# Designing a minibinder for ribosomal-protein-alanine N-acetyltransferase

The target is ribosomal-protein-alanine N-acetyltransferase from Methanococcus.

Target sequence: MEKVVIRNARKNDINEIMNIEYDSFDEGISESRNAFLNRILTFSDGFLVLEVNSKVSGYISSEIWEYLENIDEKMFDLDHDIKKVHNSNGSELYVSSIGVLKEHRKKGYGNLLFTELIKRITKKYKISSMILTVSEKWNDAIKLYEKNGFKEISRIKEFFEDDECSDGILMRKYI

Starting binder: MADLTTEERLAALRALLAKAREILANSGDPDGELNVWKRKNGILANFSTEDEEAAERLDAIVDEMDKIRPRRRRR

Backbone model:
Amino acid sequence: MEKVVIRNARKNDINEIMNIEYDSFDEGISESRNAFLNRILTFSDGFLVLEVNSKVSGYISSEIWEYLENIDEKMFDLDHDIKKVHNSNGSELYVSSIGVLKEHRKKGYGNLLFTELIKRITKKYKISSMILTVSEKWNDAIKLYEKNGFKEISRIKEFFEDDECSDGILMRKYI
Amino acid sequence: MADLTTEERLAALRALLAKAREILANSGDPDGELNVWKRKNGILANFSTEDEEAAERLDAIVDEMDKIRPRRRRR
Repeated sequence: MEKVVIRNARKNDINEIMNIEYDSFDEGISESRNAFLNRILTFSDGFLVLEVNSKVSGYISSEIWEYLENIDEKMFDLDHDIKKVHNSNGSELYVSSIGVLKEHRKKGYGNLLFTELIKRITKKYKISSMILTVSEKWNDAIKLYEKNGFKEISRIKEFFEDDECSDGILMRKYI
Repeated sequence: MADLTTEERLAALRALLAKAREILANSGDPDGELNVWKRKNGILANFSTEDEEAAERLDAIVDEMDKIRPRRRRR
């Protein structure tokens, strides 16, 4: 039986987190070690790791923004500097990244990280909404977010730099 | 600075990786690790060490590698 623990990330988790990142994403879209380290150091309450049998096997990262009706697309860029935008007194949680080791996928661990983040953040911070982006082509992810109360609020044309230049779906959940 | 070709980028990444290996080999931590992912258009590296001086130097190397490898803005 697998023993699952979710906890705040620590600085010393960075190597295992980067292993998950590199396992999950190709060299062009893997975010940098420095970006993840800055997230852990800036807002550890919003950066959770999932351990399976004491091995860090998944993560979720987030930051708190001031709520804006209209959001600059650059806010969603990979490797953006969390120190420039994170505000613990803001009211909107941006979920920037989720990763799960390949061997532990399709076990509901991504959803578990997501729901645990919501629970912990809303208990400690005055969050009124959450926001994320997702490719129009990722139907299973979109359905998961809809089940969690997210709704599409806009589309960003040719948002992704894949071969098809897929549109990004901006989804927001009000709490 | 002019954009590097794929071959030039890989050569620069290999040079940085070699420097990272040397730093770890000369460190005071016999259990230190350097993990490498070689991909079509880039090299990713990560390390683990208790030698704080080596860790600072390796952090700088990995940061430089992250600046050289191909980077898209969105995923």

All complexes here are computer models, and every binding outcome is predicted from them rather than measured.

## The C-terminal tail and the helices

The first variant is A55D/R72K. The binder's Ala55, in the second helix, has no lasting contact, while its tail residue Arg72 pairs backbones with the target's Gly28 and rests against Ile29 and Glu161. This variant is expected to be a stronger binder and becomes the incumbent, the design to beat. Lys72 keeps those contacts and adds a hydrogen bond to the Glu161 backbone, while Asp55 stays clear of the target. Lysine may fit better here, but neither substitution is tested alone.

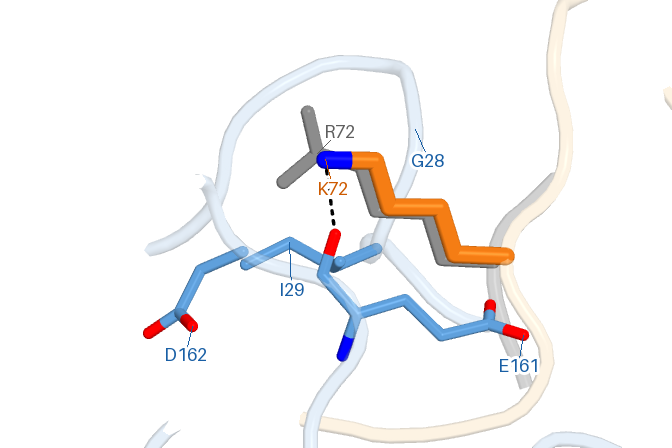
R72K near the target's Gly28, Ile29, Glu161 and Asp162, with the old side chain gray, the new one orange and target residues blue. Here and below, any dashes link polar atoms that lie close in one sampled model; the description keeps to bonds found in a majority of the models.

S48D/D66Y/K72Y alters Lys72 again, along with Ser48, which lies against the target's Asn15, and Asp66, which touches its Ser32 and bonds to the Arg33 backbone. The variant comes out far behind in the prediction, with no reliable placement on the target. Tyrosines may be too bulky for these polar sites, though Asp48 could also be responsible.

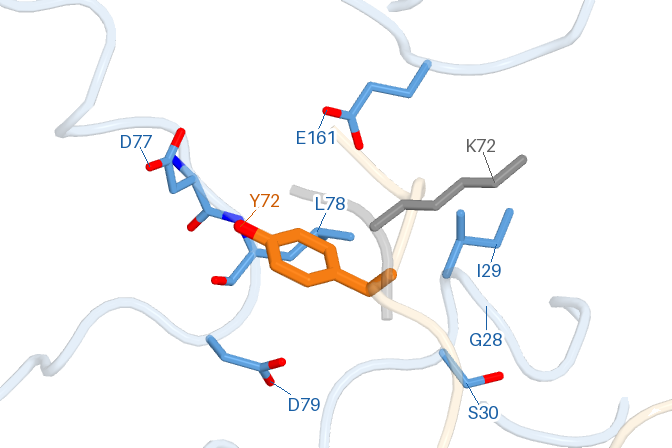
K72Y on the incumbent's pose, near the target's Gly28, Ile29 and Glu161.

In N26E/A45P, the binder's Asn26 is a first-helix residue with no persistent contact, and its loop residue Ala45 only grazes the target's Tyr22. The pair is far inferior by the score, and the modeled complex is uncertain. The old contacts do not explain why.

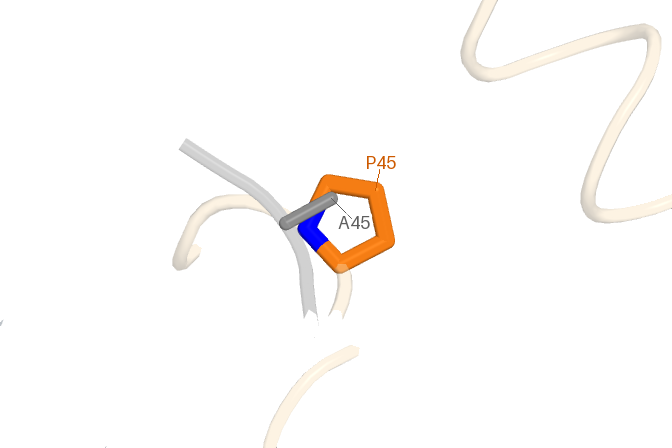
A45P on the incumbent's pose, with no target residue near enough to draw.

## Along the target's Glu27 loop and Arg33 helix

N41D/R69L changes two binder loop residues. Asn41 bonds through its backbone to the target's Glu27, and Arg69 bonds to the backbone of Glu27 and Ser30. A weaker binder is expected. Neither new residue holds a contact, and the binder's Phe47 and Asp66 lose some of theirs. Aspartate may be repelled by Glu27, and leucine's side chain cannot donate hydrogen bonds.

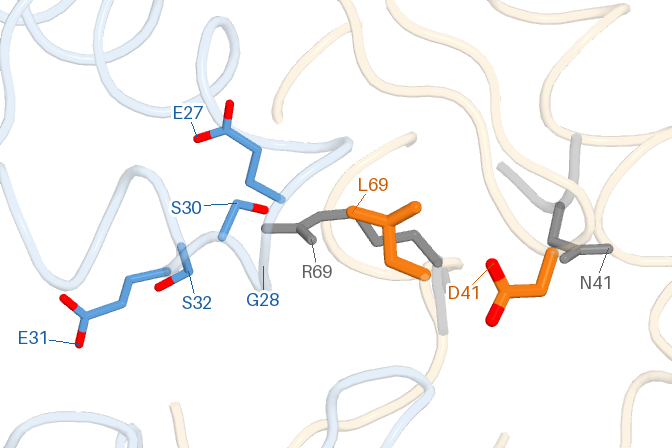
N41D and R69L beside the target's Glu27 through Ser32.

K40P/D59F replaces loop residue Lys40, which brushes the target's Glu27, and Asp59 of the second helix, which forms a salt bridge with its Arg33. The prediction is about level, and the incumbent stays. Pro40 is as peripheral as the lysine, while Phe59 leans on the target's Asn34. The new packing may offset the lost salt bridge.

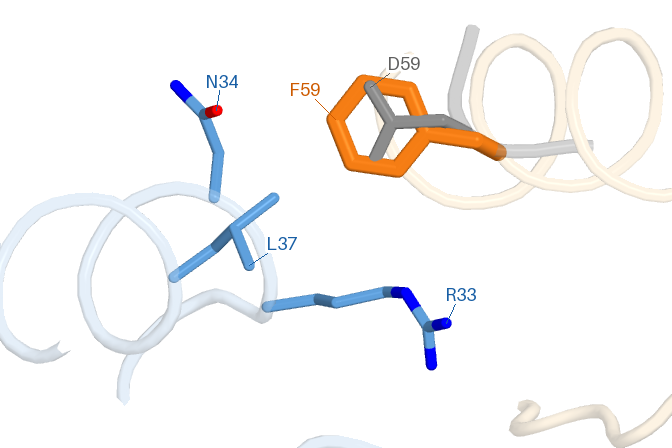
D59F near the target's Arg33, Asn34 and Leu37.

## The binder's strands and arginines

N35L/N46R/S48V changes three strand residues. Asn35 skims the target's Asn19, and Ser48 touches its Asn15. Asn46 hydrogen-bonds to the target's Asn15 and Arg33 and nestles against Met18 and Tyr22. This variant falls far behind in the prediction, and its position is unresolved. A long, positive arginine beside the target's Arg33 is a plausible cause, though not an isolated one.

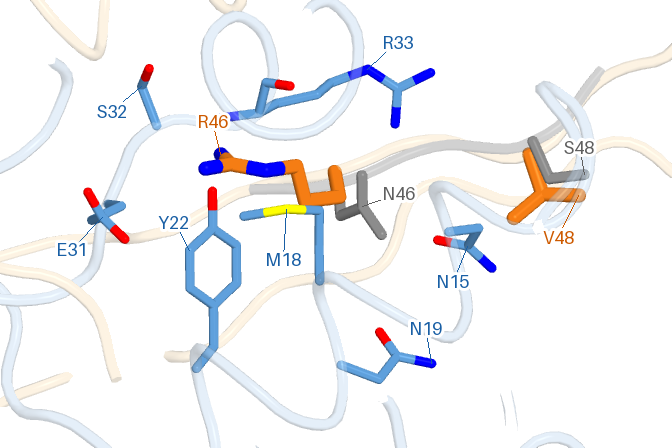
N46R and S48V on the incumbent's pose, near the target's Asn15, Met18, Tyr22 and Arg33.

R39Y/R69Q removes two arginines that bond to the target's backbone: Arg39, in the first strand, at Tyr22 and Phe25, and Arg69 at Glu27 and Ser30. It is expected to be a much weaker binder, and no dependable complex emerges. Both replacements can form hydrogen bonds, so arginine's reach and charge may be what this acidic loop requires.

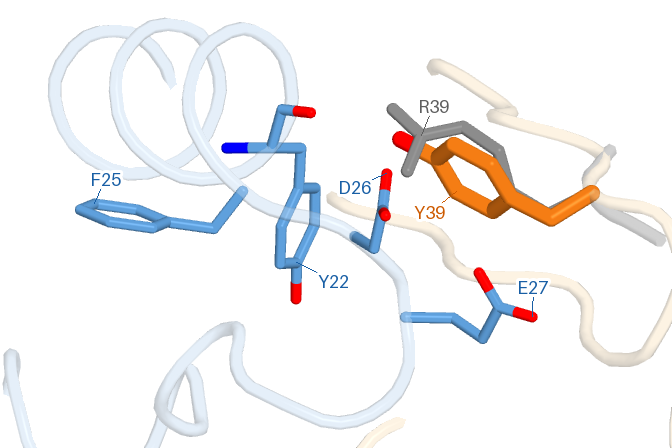
R39Y on the incumbent's pose, near the target's Tyr22, Phe25, Asp26 and Glu27.

R73Y/R75F puts aromatic rings in the tail. Arg73 forms a salt bridge with the target's Asp77 and bonds through its backbone to Leu78 and Glu161. Arg75 lies against the target's Phe25, Ile29 and Leu78, pairs with Glu21 and Glu31, and bonds to Ser97. By the score the variant is far inferior, with no trustworthy binding mode. Rings offer packing surface but cannot form salt bridges, which probably matters here.

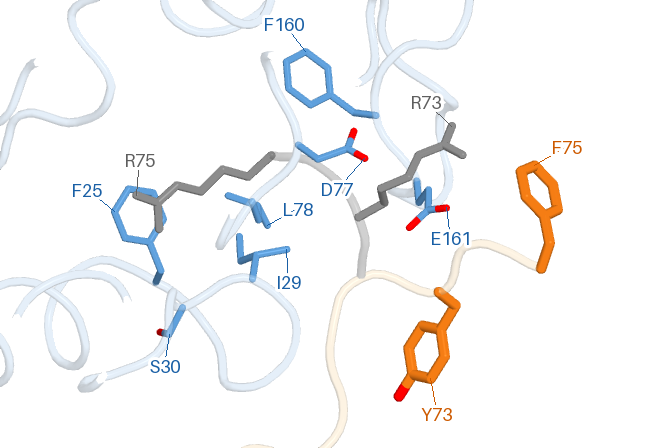
R73Y and R75F on the incumbent's pose, near the target's Phe25, Ile29, Asp77 and Leu78.

In W37M/R74E, the first strand's Trp37 covers the target's Asn19 and Tyr22 and bonds to Asp23. The tail's Arg74 pairs with the target's Glu73 and Asp77 and lies along Phe159 and Phe160. The prediction puts this variant far behind and cannot place it with confidence. Charge reversal beside acidic residues likely hurts, and losing the broad indole ring may too.

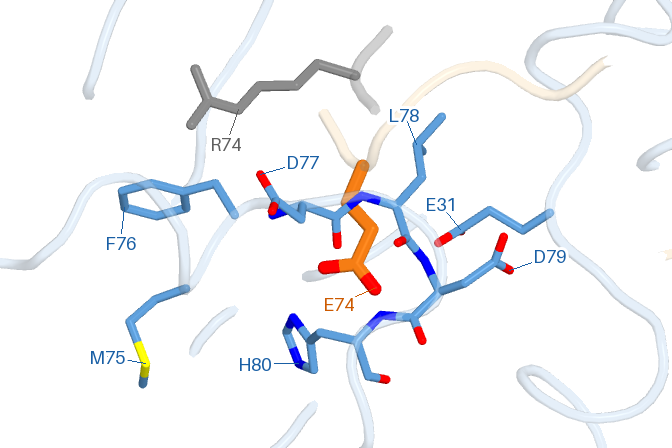
R74E on the incumbent's pose, near the target's Phe76, Asp77, Leu78 and Asp79.

R39H/S48F revisits Arg39, with its bonds to the backbone of the target's Tyr22 and Phe25, and Ser48, beside its Asn15. The result is inferior by the score. His39 touches the target's Asp26 and Glu27 but lacks those bonds, and Phe48 spreads over its Asn15 and Glu16. The added packing apparently does not compensate, perhaps because histidine is short and mostly uncharged.

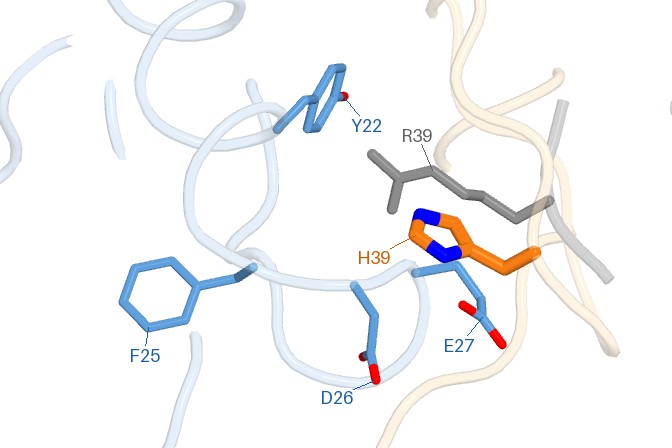
R39H near the target's Tyr22, Phe25, Asp26 and Glu27.

## Around the binder's second strand

G42S/A45P alters two residues with only glancing contact: Gly42, in the second strand, by the target's Glu27, and Ala45 by its Tyr22. This variant comes out ahead in the prediction and becomes the incumbent. Ser42 bonds to Glu27 through both backbone and side chain, and the binder's Asn41 gains a bond there too. The Pro45 backbone bonds to Tyr22. These gains seem to outweigh losses elsewhere, including Arg39's bond to the target's Phe25. Proline is thus tolerated at 45, at least beside Ser42, which casts suspicion on N26E in the earlier pairing.

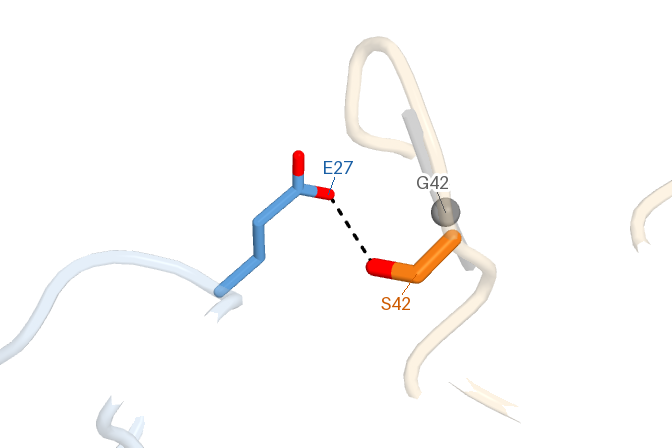
G42S beside the target's Glu27.

## The contacts with Arg33 and the acidic patches

V62A/R74E shortens Val62, a second-helix residue resting on the target's Arg33, and reverses the charge of Arg74, the partner of its Glu73 and Asp77. A far weaker binder is expected, and the model settles on no convincing arrangement. Both variants with Glu74 fare alike, which is consistent with repulsion, although each carries another substitution.

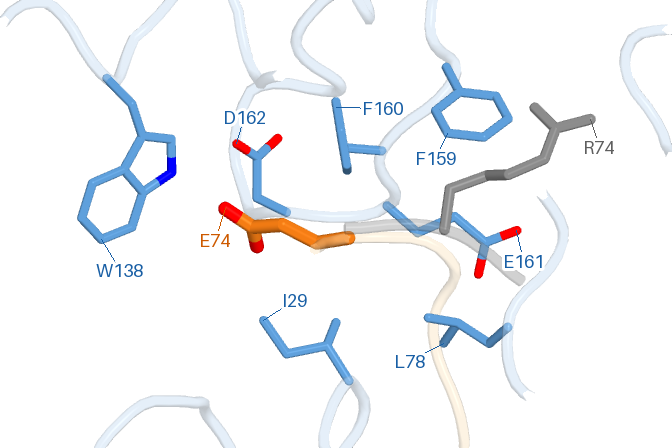
R74E near the target's Phe159, Phe160, Glu161 and Asp162.

R39P/F47K changes Arg39, now bonded to the target's Tyr22 backbone and touching Glu27, and the third strand's Phe47, which lies on the target's Arg33 and bonds through its backbone to Asn15. It finishes far behind in the prediction, without a credible docking position. Proline could disrupt the strand as well as remove the bond, and lysine would bring a like charge to Arg33.

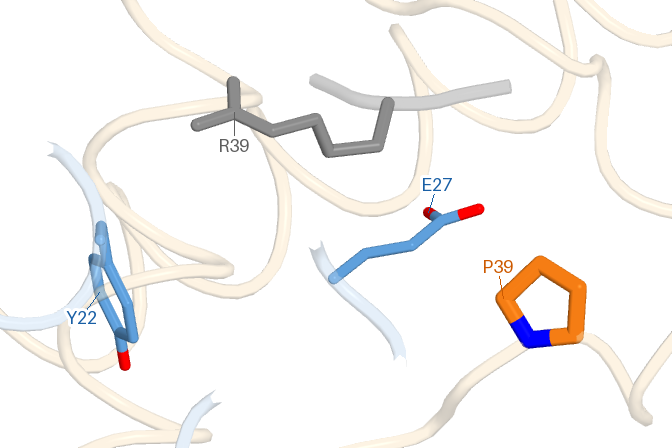
R39P on the incumbent's pose, near the target's Tyr22 and Glu27.

R71Y/R73V/R75V replaces tail arginines that form salt bridges with the target: Arg71 with Asp79, Arg73 with Asp77, and Arg75 with Glu21 and Glu31. The variant is far inferior by the score, and its placement is doubtful. Like the aromatic replacements, these neutral side chains suggest that the tail depends on positive charge.

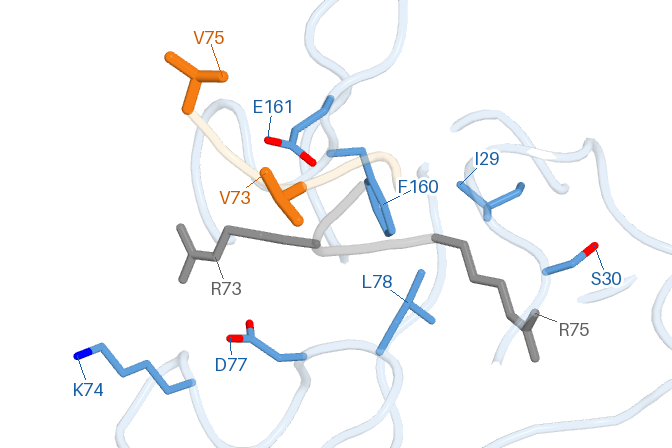
R73V and R75V on the incumbent's pose, near the target's Ile29, Asp77, Leu78 and Glu161.

K40P/E50K/D59F changes Lys40, at the fringe of the target's Glu27, loop residue Glu50, which has no regular contact, and Asp59, the salt-bridge partner of the target's Arg33. It is expected to be a much stronger binder and takes over as the incumbent. Phe59 now lies against both Asn34 and Leu37 of the target, and the binder's Phe47 shifts its backbone bond from Asn15 to Arg33. Pro40 remains marginal, and Lys50 makes no lasting contact.

K40P/D59F made little difference earlier, so the gain may depend on Lys50, on the Ser42/Pro45 background, or on both. Added positive charge could suit this acidic target, but the contacts do not settle the matter.

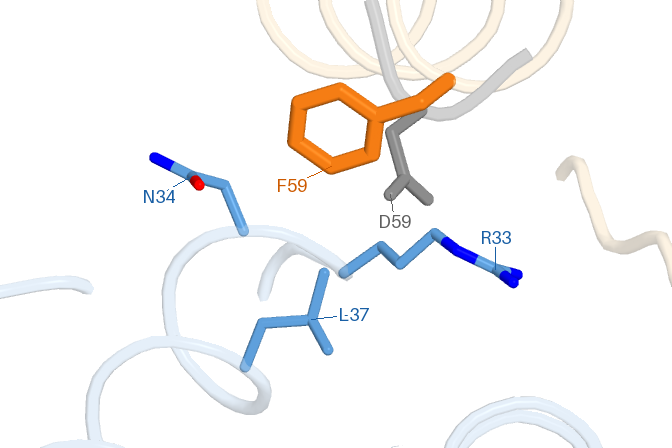
D59F beside the target's Arg33, Asn34 and Leu37.

## The first strand and the target's Tyr22

In E33V/W37H, the binder's Glu33 has no consistent contact, while its Trp37 rests on the target's Tyr22 and Asp23. The prediction leaves this variant far behind. Val33 just reaches the target's Asn15, and His37 bonds to Asn19 and touches Tyr22 but no longer Asp23. The binder's Asn46 also loses its bond to the target's Arg33, so the smaller ring may let the strands shift.

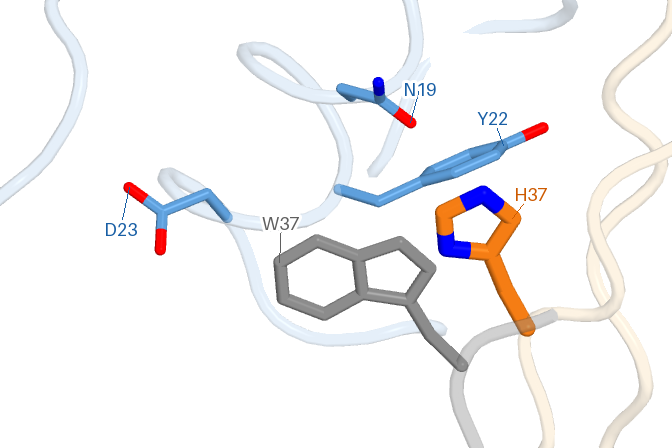
W37H near the target's Asn19, Tyr22 and Asp23.

W37H/E53A pairs the same replacement of Trp37 with a change at Glu53, a second-helix residue that makes no sustained contact. It too is expected to be a far weaker binder. Ala53 stays off the target, His37 again bonds to Asn19, and Asn46 again loses Arg33. In both variants the binder's Asp55 gains salt bridges to the target's Lys11 and Arg33, yet these do not rescue the design. The shared W37H is the likeliest cause.

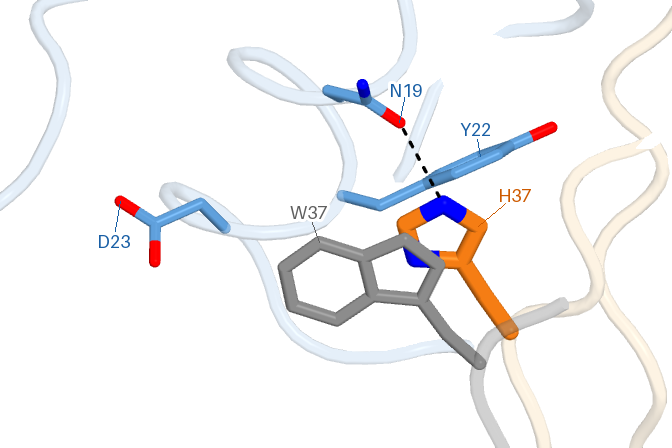
W37H alongside the target's Asn19, Tyr22 and Asp23.

## The whole interface

The best design carries K40P/G42S/A45P/E50K/A55D/D59F/R72K. It comes out far ahead of the starting binder in the prediction, with a confidently modeled interface.

Final binder: MADLTTEERLAALRALLAKAREILANSGDPDGELNVWKRPNSILPNFSTKDEEADERLFAIVDEMDKIRPRKRRR

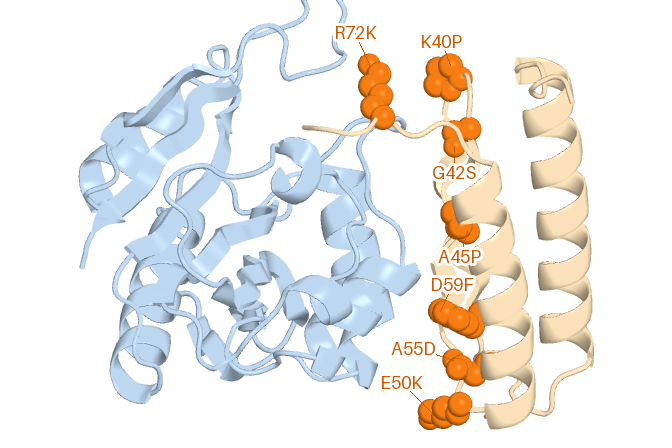
The final complex, with the target pale blue, the binder pale orange and the changed side chains as orange spheres.

The predictions favor a positively charged tail, with Arg71, Lys72 and Arg73 to Arg75 lying among the target's acidic residues. Along the target's Glu27 loop, they favor hydrogen-bond donors: the binder's Arg39, Asn41, Ser42 and Arg69.

Beside the target's Tyr22, the preferred residues are the large Trp37, with Leu44 and Pro45 nearby. The compact, polar Asn46 links the target's Asn15 and Arg33. The nonpolar Phe47 and Val62 cover Arg33, and Phe59 reaches Asn34 and Leu37.

The changes to avoid are neutral or acidic replacements for the tail arginines, loss of Arg39 or Arg69, a smaller side chain at 37, and positive charge at 46 or 47. Because every variant combines substitutions, these preferences remain inferences, firmest where different variants agree.